User: How does this starting minibinder sit on its target, cofilin from Coemansia?

Target: MSSGIAVSDECIDRFNELRDEHKYKFVIYKIADDLKSIVVESTSDDTAKDASGNSKEEPEDDYEKFIGRFPENDGRYAVYDFDYTRDGGKRNKVLFFTWAPDNAPVKSKMLYASSKKDIEQRLTGTALVIQATDKDDLFYDSVLDTLNSRFR

Starting design: DEIEEELEEIEQDLRQLRKHGKELLQYLRRAKESGNKEDLAEFLLLLRFFLKFKRNVMEDAEEAAEKAQ

Predicted starting complex, target first:
């Protein structure tokens, strides 16, 4: 019996566009209703940029819009193109999220936990994995503190 | 360091496995009480997810041990 969930090509294509081209701030993934594949649920709009290639939106506001898309009663995976400033210098890291809220059905939580490696290993070059069961795990300042402590 | 970060992730996964194991036992009890095949099928599906997750955690732990050498 097959042990793997299929990661659709679109998942990889949207990730590569985010990682290599900075085309999106986020890609959100879900397990399809048939429980046999991981698919793209949504992406951000193309990232608006100023003359220097930087996003025109405030980083924290963009992040809060992203977090706000996670459903209260179902799991998700996501990647986020995280721009931040340290010591006056601009930094960028691609983050991988697992979202498994406490209020999700047991079947959903177990399916997302068991499928995490299937997608994570296909999305190469992520700098940090964030496993969240509620939005308190996702505070912008907490992610920023983790990035600052881990990288230089 | 990188090894400590991997071990922290494994700890989180083990805590999740413990929680899932307790839930899985509840599904087993339900199947035993009802005797119907729908409850048994649900238990078996969840057991398959549980065992896959456990296998993935073991693989991650083995990889961390290799990096420590």

Model: Its two helices lie against a target helix. Binder His20, Leu46, Phe49 and Phe50 surround target Met110, while binder Tyr27 covers target Val106. Polar contacts flank this patch: binder Gln12 and Asp13 hydrogen-bond to target Gln131, and acidic side chains pair with target Lys109, Lys116, Lys117 and Arg150. All structures and binding outcomes here come from computation, not measurement. Each variant is compared with the parent sequence, meaning the best design so far.

User: Tighter or looser binding after p.Lys19Ile?

Model: Much looser, by prediction. Binder Lys19 forms a salt bridge with target Asp102, despite lying near target Lys109. Isoleucine makes no lasting contact, and binder Phe49 and Phe50 both lose target Met110. Relieving the repulsion apparently cannot repay these losses.

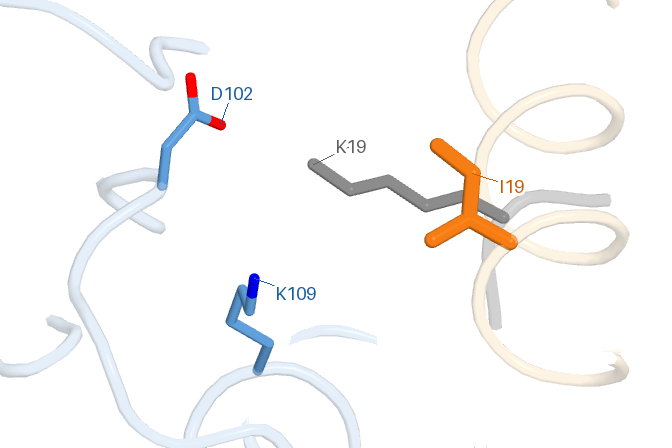
The p.Lys19Ile edit, with the old side chain gray, the new one orange, and target Asp102 and Lys109 blue. These views use one predicted model apiece and draw its polar contacts as dashes; the text goes by what most predictions agree on, which may be fewer bonds.

User: Say what p.Gln12Leu + p.Phe50Lys does to the interaction.

Model: It greatly loosens the predicted interaction. The variant cannot be placed reliably, so its contacts are unknown. Leucine cannot supply glutamine's hydrogen bond to target Gln131, and lysine would bring charge beside the nonpolar target Met110; either could be responsible.

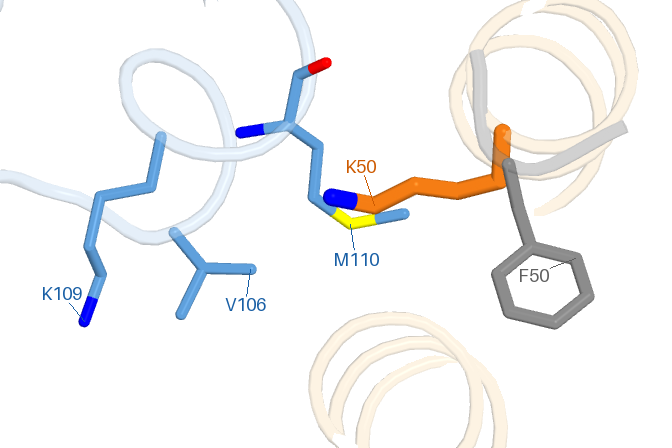
The p.Phe50Lys edit, laid onto the parent's pose, with target Val106, Lys109 and Met110.

User: Is p.Glu42Asp + p.Leu46Phe a gain or a loss for binding?

Model: A large predicted loss. Binder Asp42 turns a glancing contact with target Lys107 into a salt bridge, and Phe46 adds target Val106 to leucine's partners, Lys107 and Met110. However, binder Gln12 loses its hydrogen bond, and Asp13 and Lys19 their salt bridges. The local gains may shift the binder's seating.

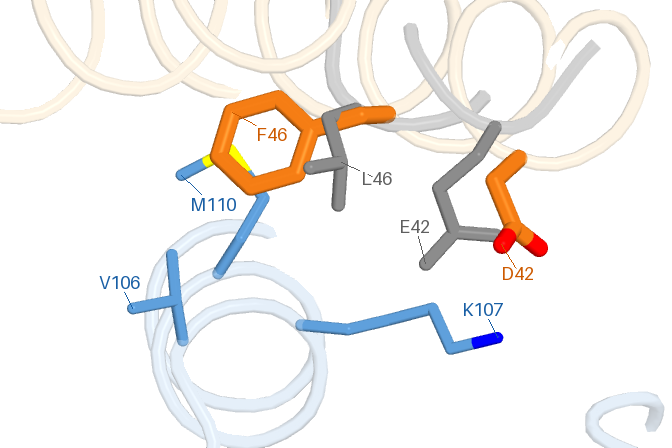
The p.Glu42Asp + p.Leu46Phe edits with target Val106, Lys107 and Met110.

User: Tighter or looser after p.Tyr27Leu?

Model: Far looser in the model. Tyrosine rests against target Val106, which leucine only grazes. Binder Leu24 gains target Met110, but binder Leu45 and Phe50 lose their contacts. The ring's reach probably matters.

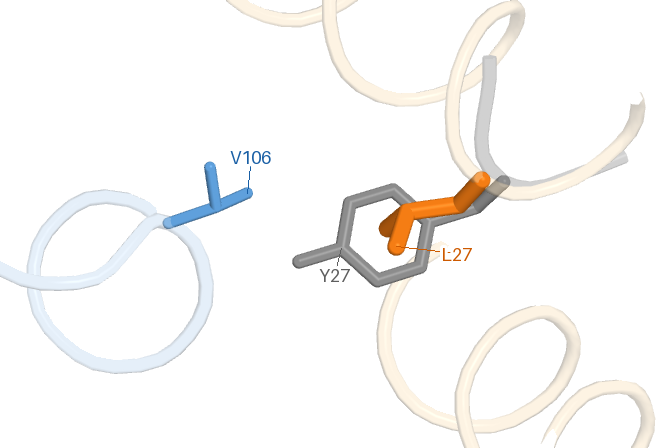
The p.Tyr27Leu edit with target Val106.

User: What does p.Asp13Glu do to the interaction?

Model: It is predicted to loosen it sharply. Aspartate pairs with target Lys116 and hydrogen-bonds to target Gln131, while glutamate holds neither. The charge is unchanged, so the extra methylene likely carries the carboxylate out of position.

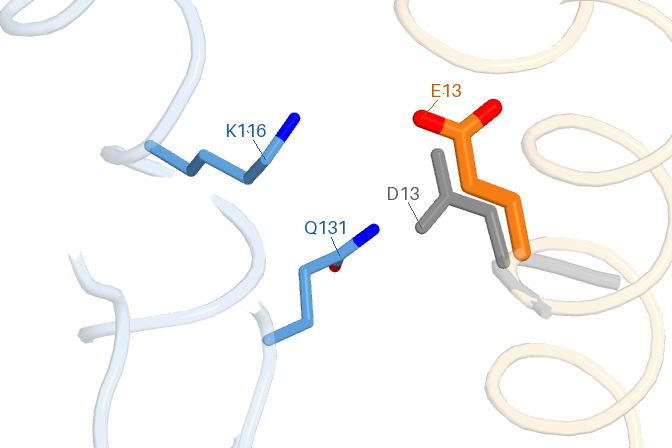
The p.Asp13Glu edit with target Lys116 and Gln131.

User: Is p.His20Asn + p.Asp60Glu a gain or a loss?

Model: A large computed loss. Binder Asn20 keeps target Met110 but loses Lys109, and binder Glu60 gives up the salt bridge to target Lys117. Binder Lys19 and Glu23 also lose their bridges, though Glu42 gains one. Neither edit can be blamed alone.

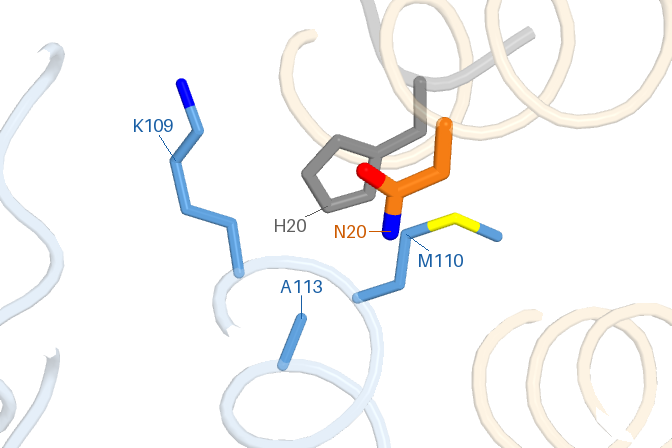
The p.His20Asn edit with target Lys109, Met110 and Ala113.

User: Tighter or looser after p.His20Met?

Model: Looser, as modelled. Methionine retains target Met110 and trades Lys109 for Ala113, while binder Phe50 slips off Met110. A flexible chain may fill this space less well than a flat ring.

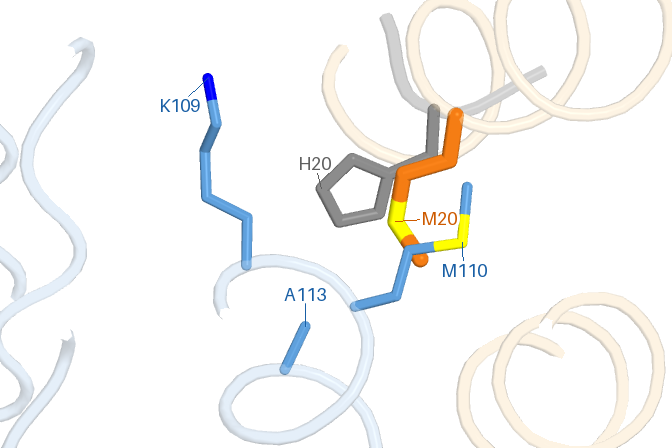
The p.His20Met edit with target Lys109, Met110 and Ala113.

User: Say what p.Glu9Phe + p.Tyr27Phe does to the interaction.

Model: It loosens the computed interaction. Binder Phe9 removes a negative charge near target Glu120 and lies against target Val129 and Gln131. Binder Phe27 still covers target Val106, without the hydroxyl. Both look harmless locally, but binder Leu45 loses target Lys107 and binder Phe49 trades target Met110 for Ser114, which may explain the cost.

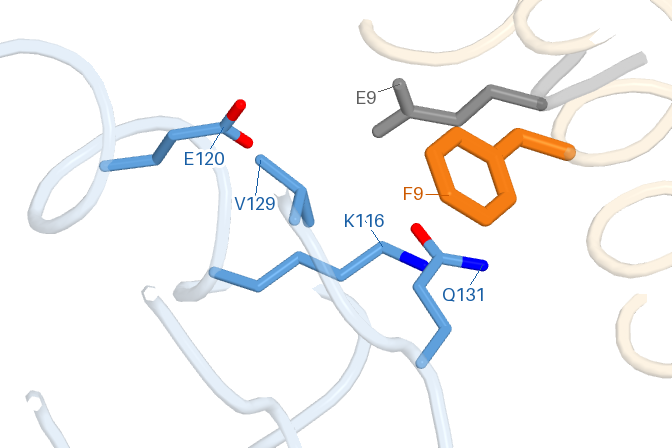
The p.Glu9Phe edit with target Lys116, Glu120, Val129 and Gln131.

User: Is p.Glu5Tyr a gain or a loss?

Model: A predicted gain, and this variant becomes the parent sequence. Tyrosine gives up glutamate's salt bridge to target Arg150 but still leans on that residue. It adds hydrogen bonds to the target Ser149 side chain and the backbone of both residues. These plausibly outweigh an ion pair that must compete with water.

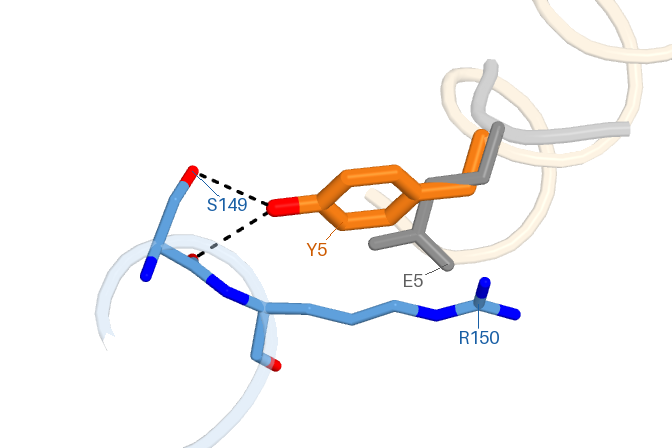
The p.Glu5Tyr edit with target Ser149 and Arg150.

User: Tighter or looser after p.Glu9Arg + p.Phe50Tyr?

Model: Tighter, by prediction, so both edits join Tyr5 in the parent sequence. Binder Glu9 only skims the target, whereas Arg9 pairs with target Glu120, lies along Val129 and hydrogen-bonds to Gln131, despite the nearby positive Lys116. Binder Tyr50 keeps target Met110. Binder Tyr5 moves its backbone hydrogen bonding to target Val129 and gains Leu128, while binder Glu2 pairs with target Arg150. Arginine shows the more obvious changes, but the edits' contributions are not separated.

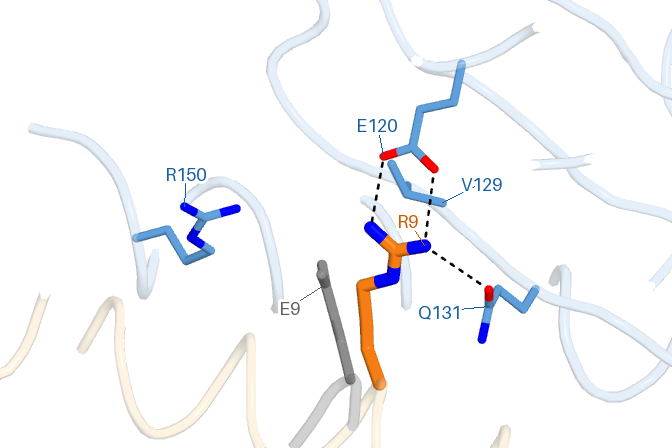
The p.Glu9Arg edit with target Glu120, Val129, Gln131 and Arg150.

User: What does p.Leu46Ile do to the interaction?

Model: It loosens it in the model. Both isomers touch target Lys107 and Met110, but with isoleucine, binder Tyr50 loses Met110. Branching nearer the backbone may disturb this neighbor, one helical turn away.

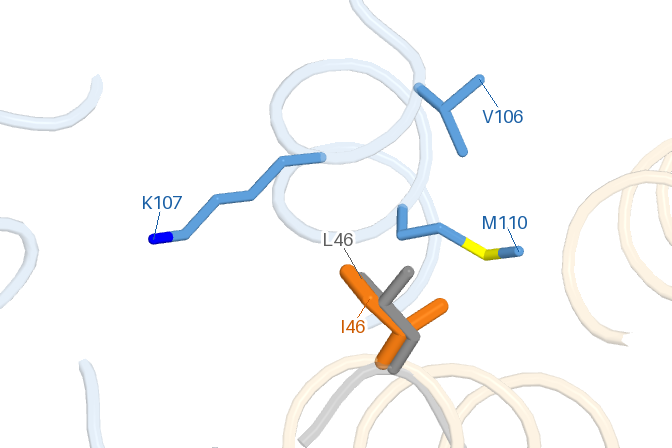
The p.Leu46Ile edit with target Val106, Lys107 and Met110.

User: Is p.Leu45Tyr + p.Phe49His a gain or a loss?

Model: A predicted wash, so the parent sequence stays. Binder Tyr45 meets target Lys107 and Leu111, where leucine hardly reaches. Binder His49 keeps target Leu111, adds Ser3 and Ile5, and hydrogen-bonds to Ser114. Yet binder positions 49 and 50 both release target Met110, perhaps cancelling those gains.

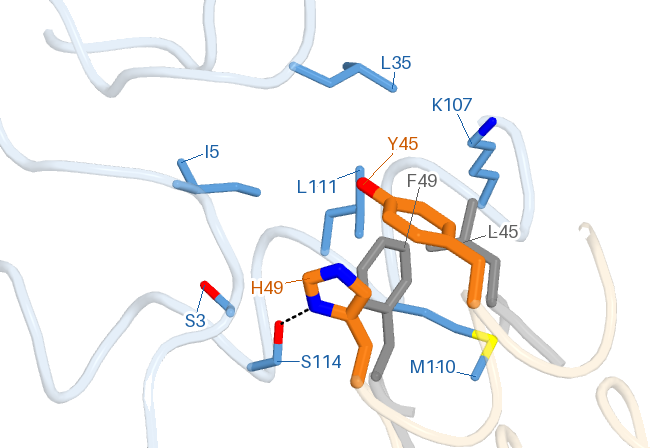
The p.Leu45Tyr + p.Phe49His edits with target Ser3, Ile5, Lys107, Met110, Leu111 and Ser114.

User: Tighter or looser after p.Glu63Met?

Model: Neither, really, as computed. In the parent sequence, Glu63 forms a salt bridge with target Lys117; methionine has no stable partner. Binder Glu59 and Asp60 also pair with that lysine, probably making Glu63 dispensable.

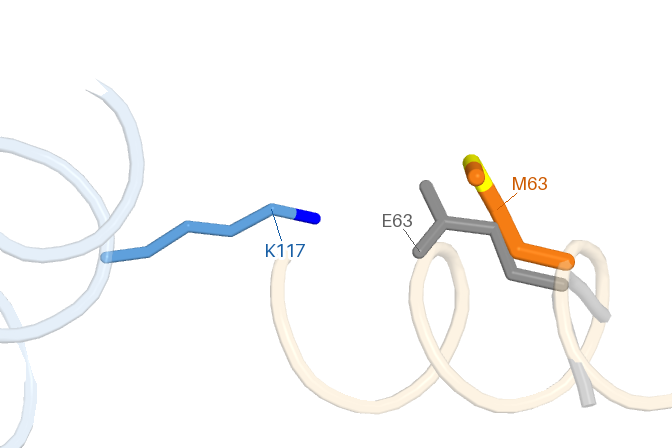
The p.Glu63Met edit with target Lys117.

User: Say what p.His20Phe + p.Glu23Asp does to the interaction.

Model: Nothing notable; the predicted interaction holds. Binder His20 touches only target Met110 in this parent, while phenylalanine also reaches Lys109 and Ala113. Either acid at binder position 23 contacts target Val106. The broader contact brings no evident benefit, and neither edit is kept.

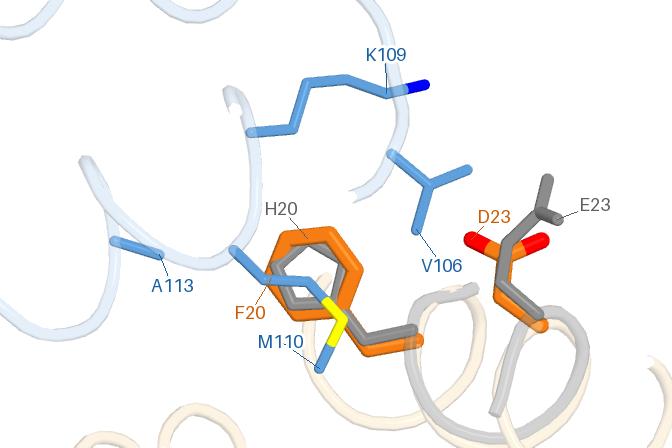
The p.His20Phe + p.Glu23Asp edits with target Val106, Lys109, Met110 and Ala113.

User: Is p.Glu42Leu + p.Glu63Phe a gain or a loss?

Model: Neither, by prediction. Binder position 42 only brushes target Lys107 with either side chain. Binder Phe63 drops the bridge to target Lys117, again suggesting that this bridge is spare.

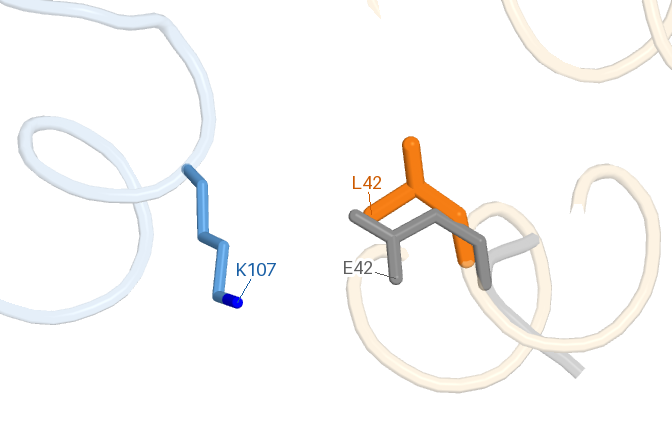
The p.Glu42Leu edit with target Lys107.

User: Tighter or looser after p.Lys54Glu?

Model: Binding is expected to stay about the same. Neither side chain makes lasting contact with the target, which probably explains why the charge reversal is tolerated.

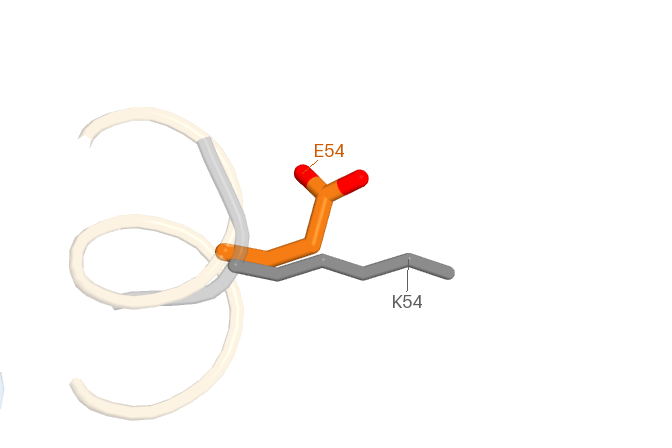
The p.Lys54Glu edit, with no target residue near enough to draw.

User: What does p.Glu2Tyr + p.Leu46Trp do to the interaction?

Model: It greatly loosens the modelled interaction. Binder Tyr2 touches target Arg150 but cannot keep the salt bridge. Binder Trp46 adds target Leu111 to leucine's contacts, yet binder Phe49 and Tyr50 lose target Met110, and binder Tyr27 shifts from target Val106 to Lys107. Crowding by the bulky indole is plausible, though either edit may contribute.

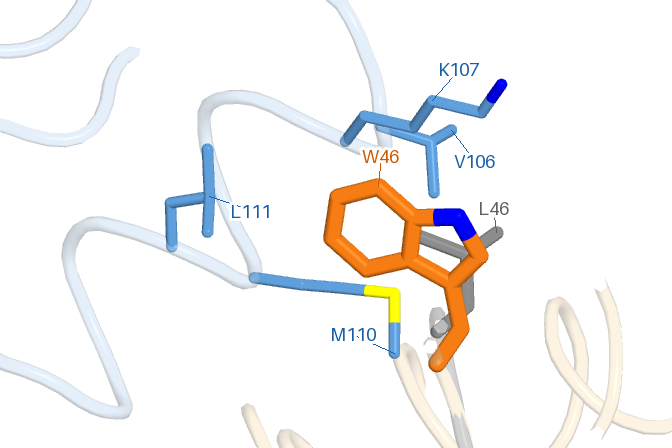
The p.Leu46Trp edit with target Val106, Lys107, Met110 and Leu111.

User: Is p.Tyr5Glu + p.His20Phe a gain or a loss?

Model: A computed loss. Binder Glu5 recovers its bridge to target Arg150 but forfeits tyrosine's contact with target Leu128 and hydrogen bond to the Val129 backbone. Binder Phe20 again adds target Lys109 and Ala113, while binder Tyr50 loses target Met110.

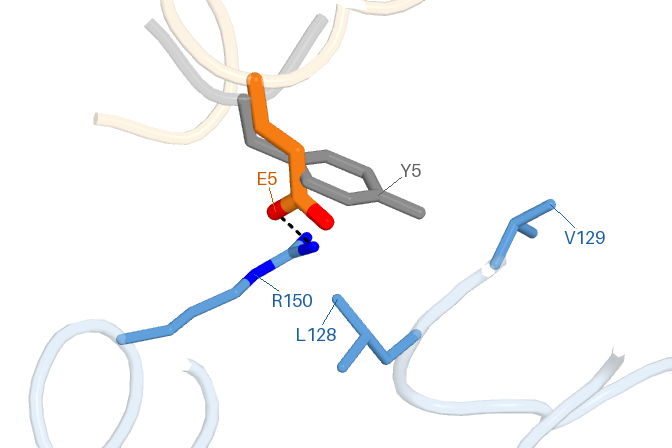
The p.Tyr5Glu edit with target Leu128, Val129 and Arg150.

User: Tighter or looser after p.His20Phe alone?

Model: Neither, in the prediction, so the parent sequence stands. Phenylalanine extends histidine's contact with target Met110 to Lys109 and Ala113 without a clear advantage. This points to the removal of binder Tyr5 as the cause of the previous variant's loss.

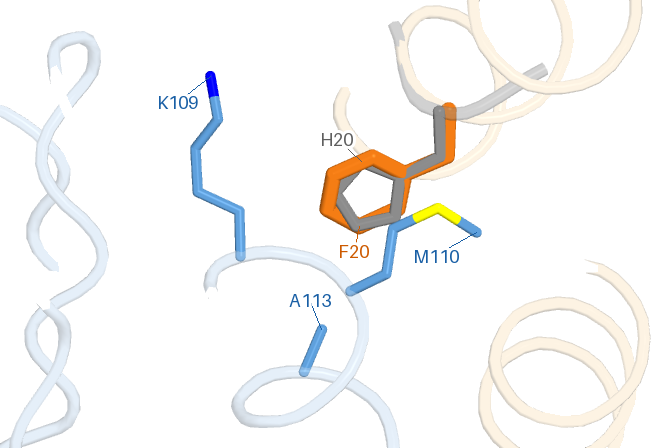
The p.His20Phe edit with target Lys109, Met110 and Ala113.

User: Which design is best overall?

Model: The one carrying p.Glu5Tyr + p.Glu9Arg + p.Phe50Tyr. It is predicted to bind far better than the start, with a confidently modelled interface.

Final design: DEIEYELERIEQDLRQLRKHGKELLQYLRRAKESGNKEDLAEFLLLLRFYLKFKRNVMEDAEEAAEKAQ

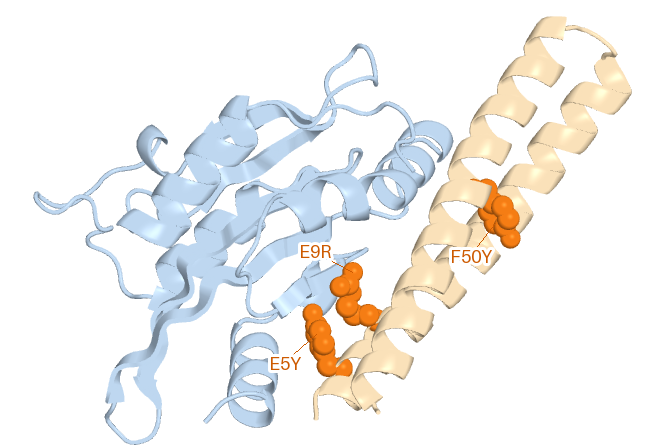
The final complex, with the target pale blue, the binder pale orange and side chains that differ from the start as orange spheres.

User: What does this target want from a binder?

Model: The predictions favor a closely fitted, mostly nonpolar patch around target Val106, Met110 and Leu111. On the binder, that means leucine at 46, tyrosine at 27, aromatic rings at 49 and 50, and histidine or phenylalanine at 20.

Beside that patch, they favor binder Tyr5 against target Leu128, Val129 and Arg150, and the short binder Asp13 between target Lys116 and Gln131. Binder Arg9, facing target Glu120, is favored together with binder Tyr50. Binder Gln12 and the acids at 59 and 60 retain polar contacts, though no variant isolates their worth. Binder positions 54 and 63 tolerate the edits tried.

The predictions argue against removing binder Lys19, lengthening Asp13, shrinking Tyr27, or placing a beta-branched side chain at 46. Variants with a bulky ring at 46 or a charge at 50 also fare poorly, each alongside another edit. Extra contacts at one position appear to help little when they displace existing ones, especially around target Met110.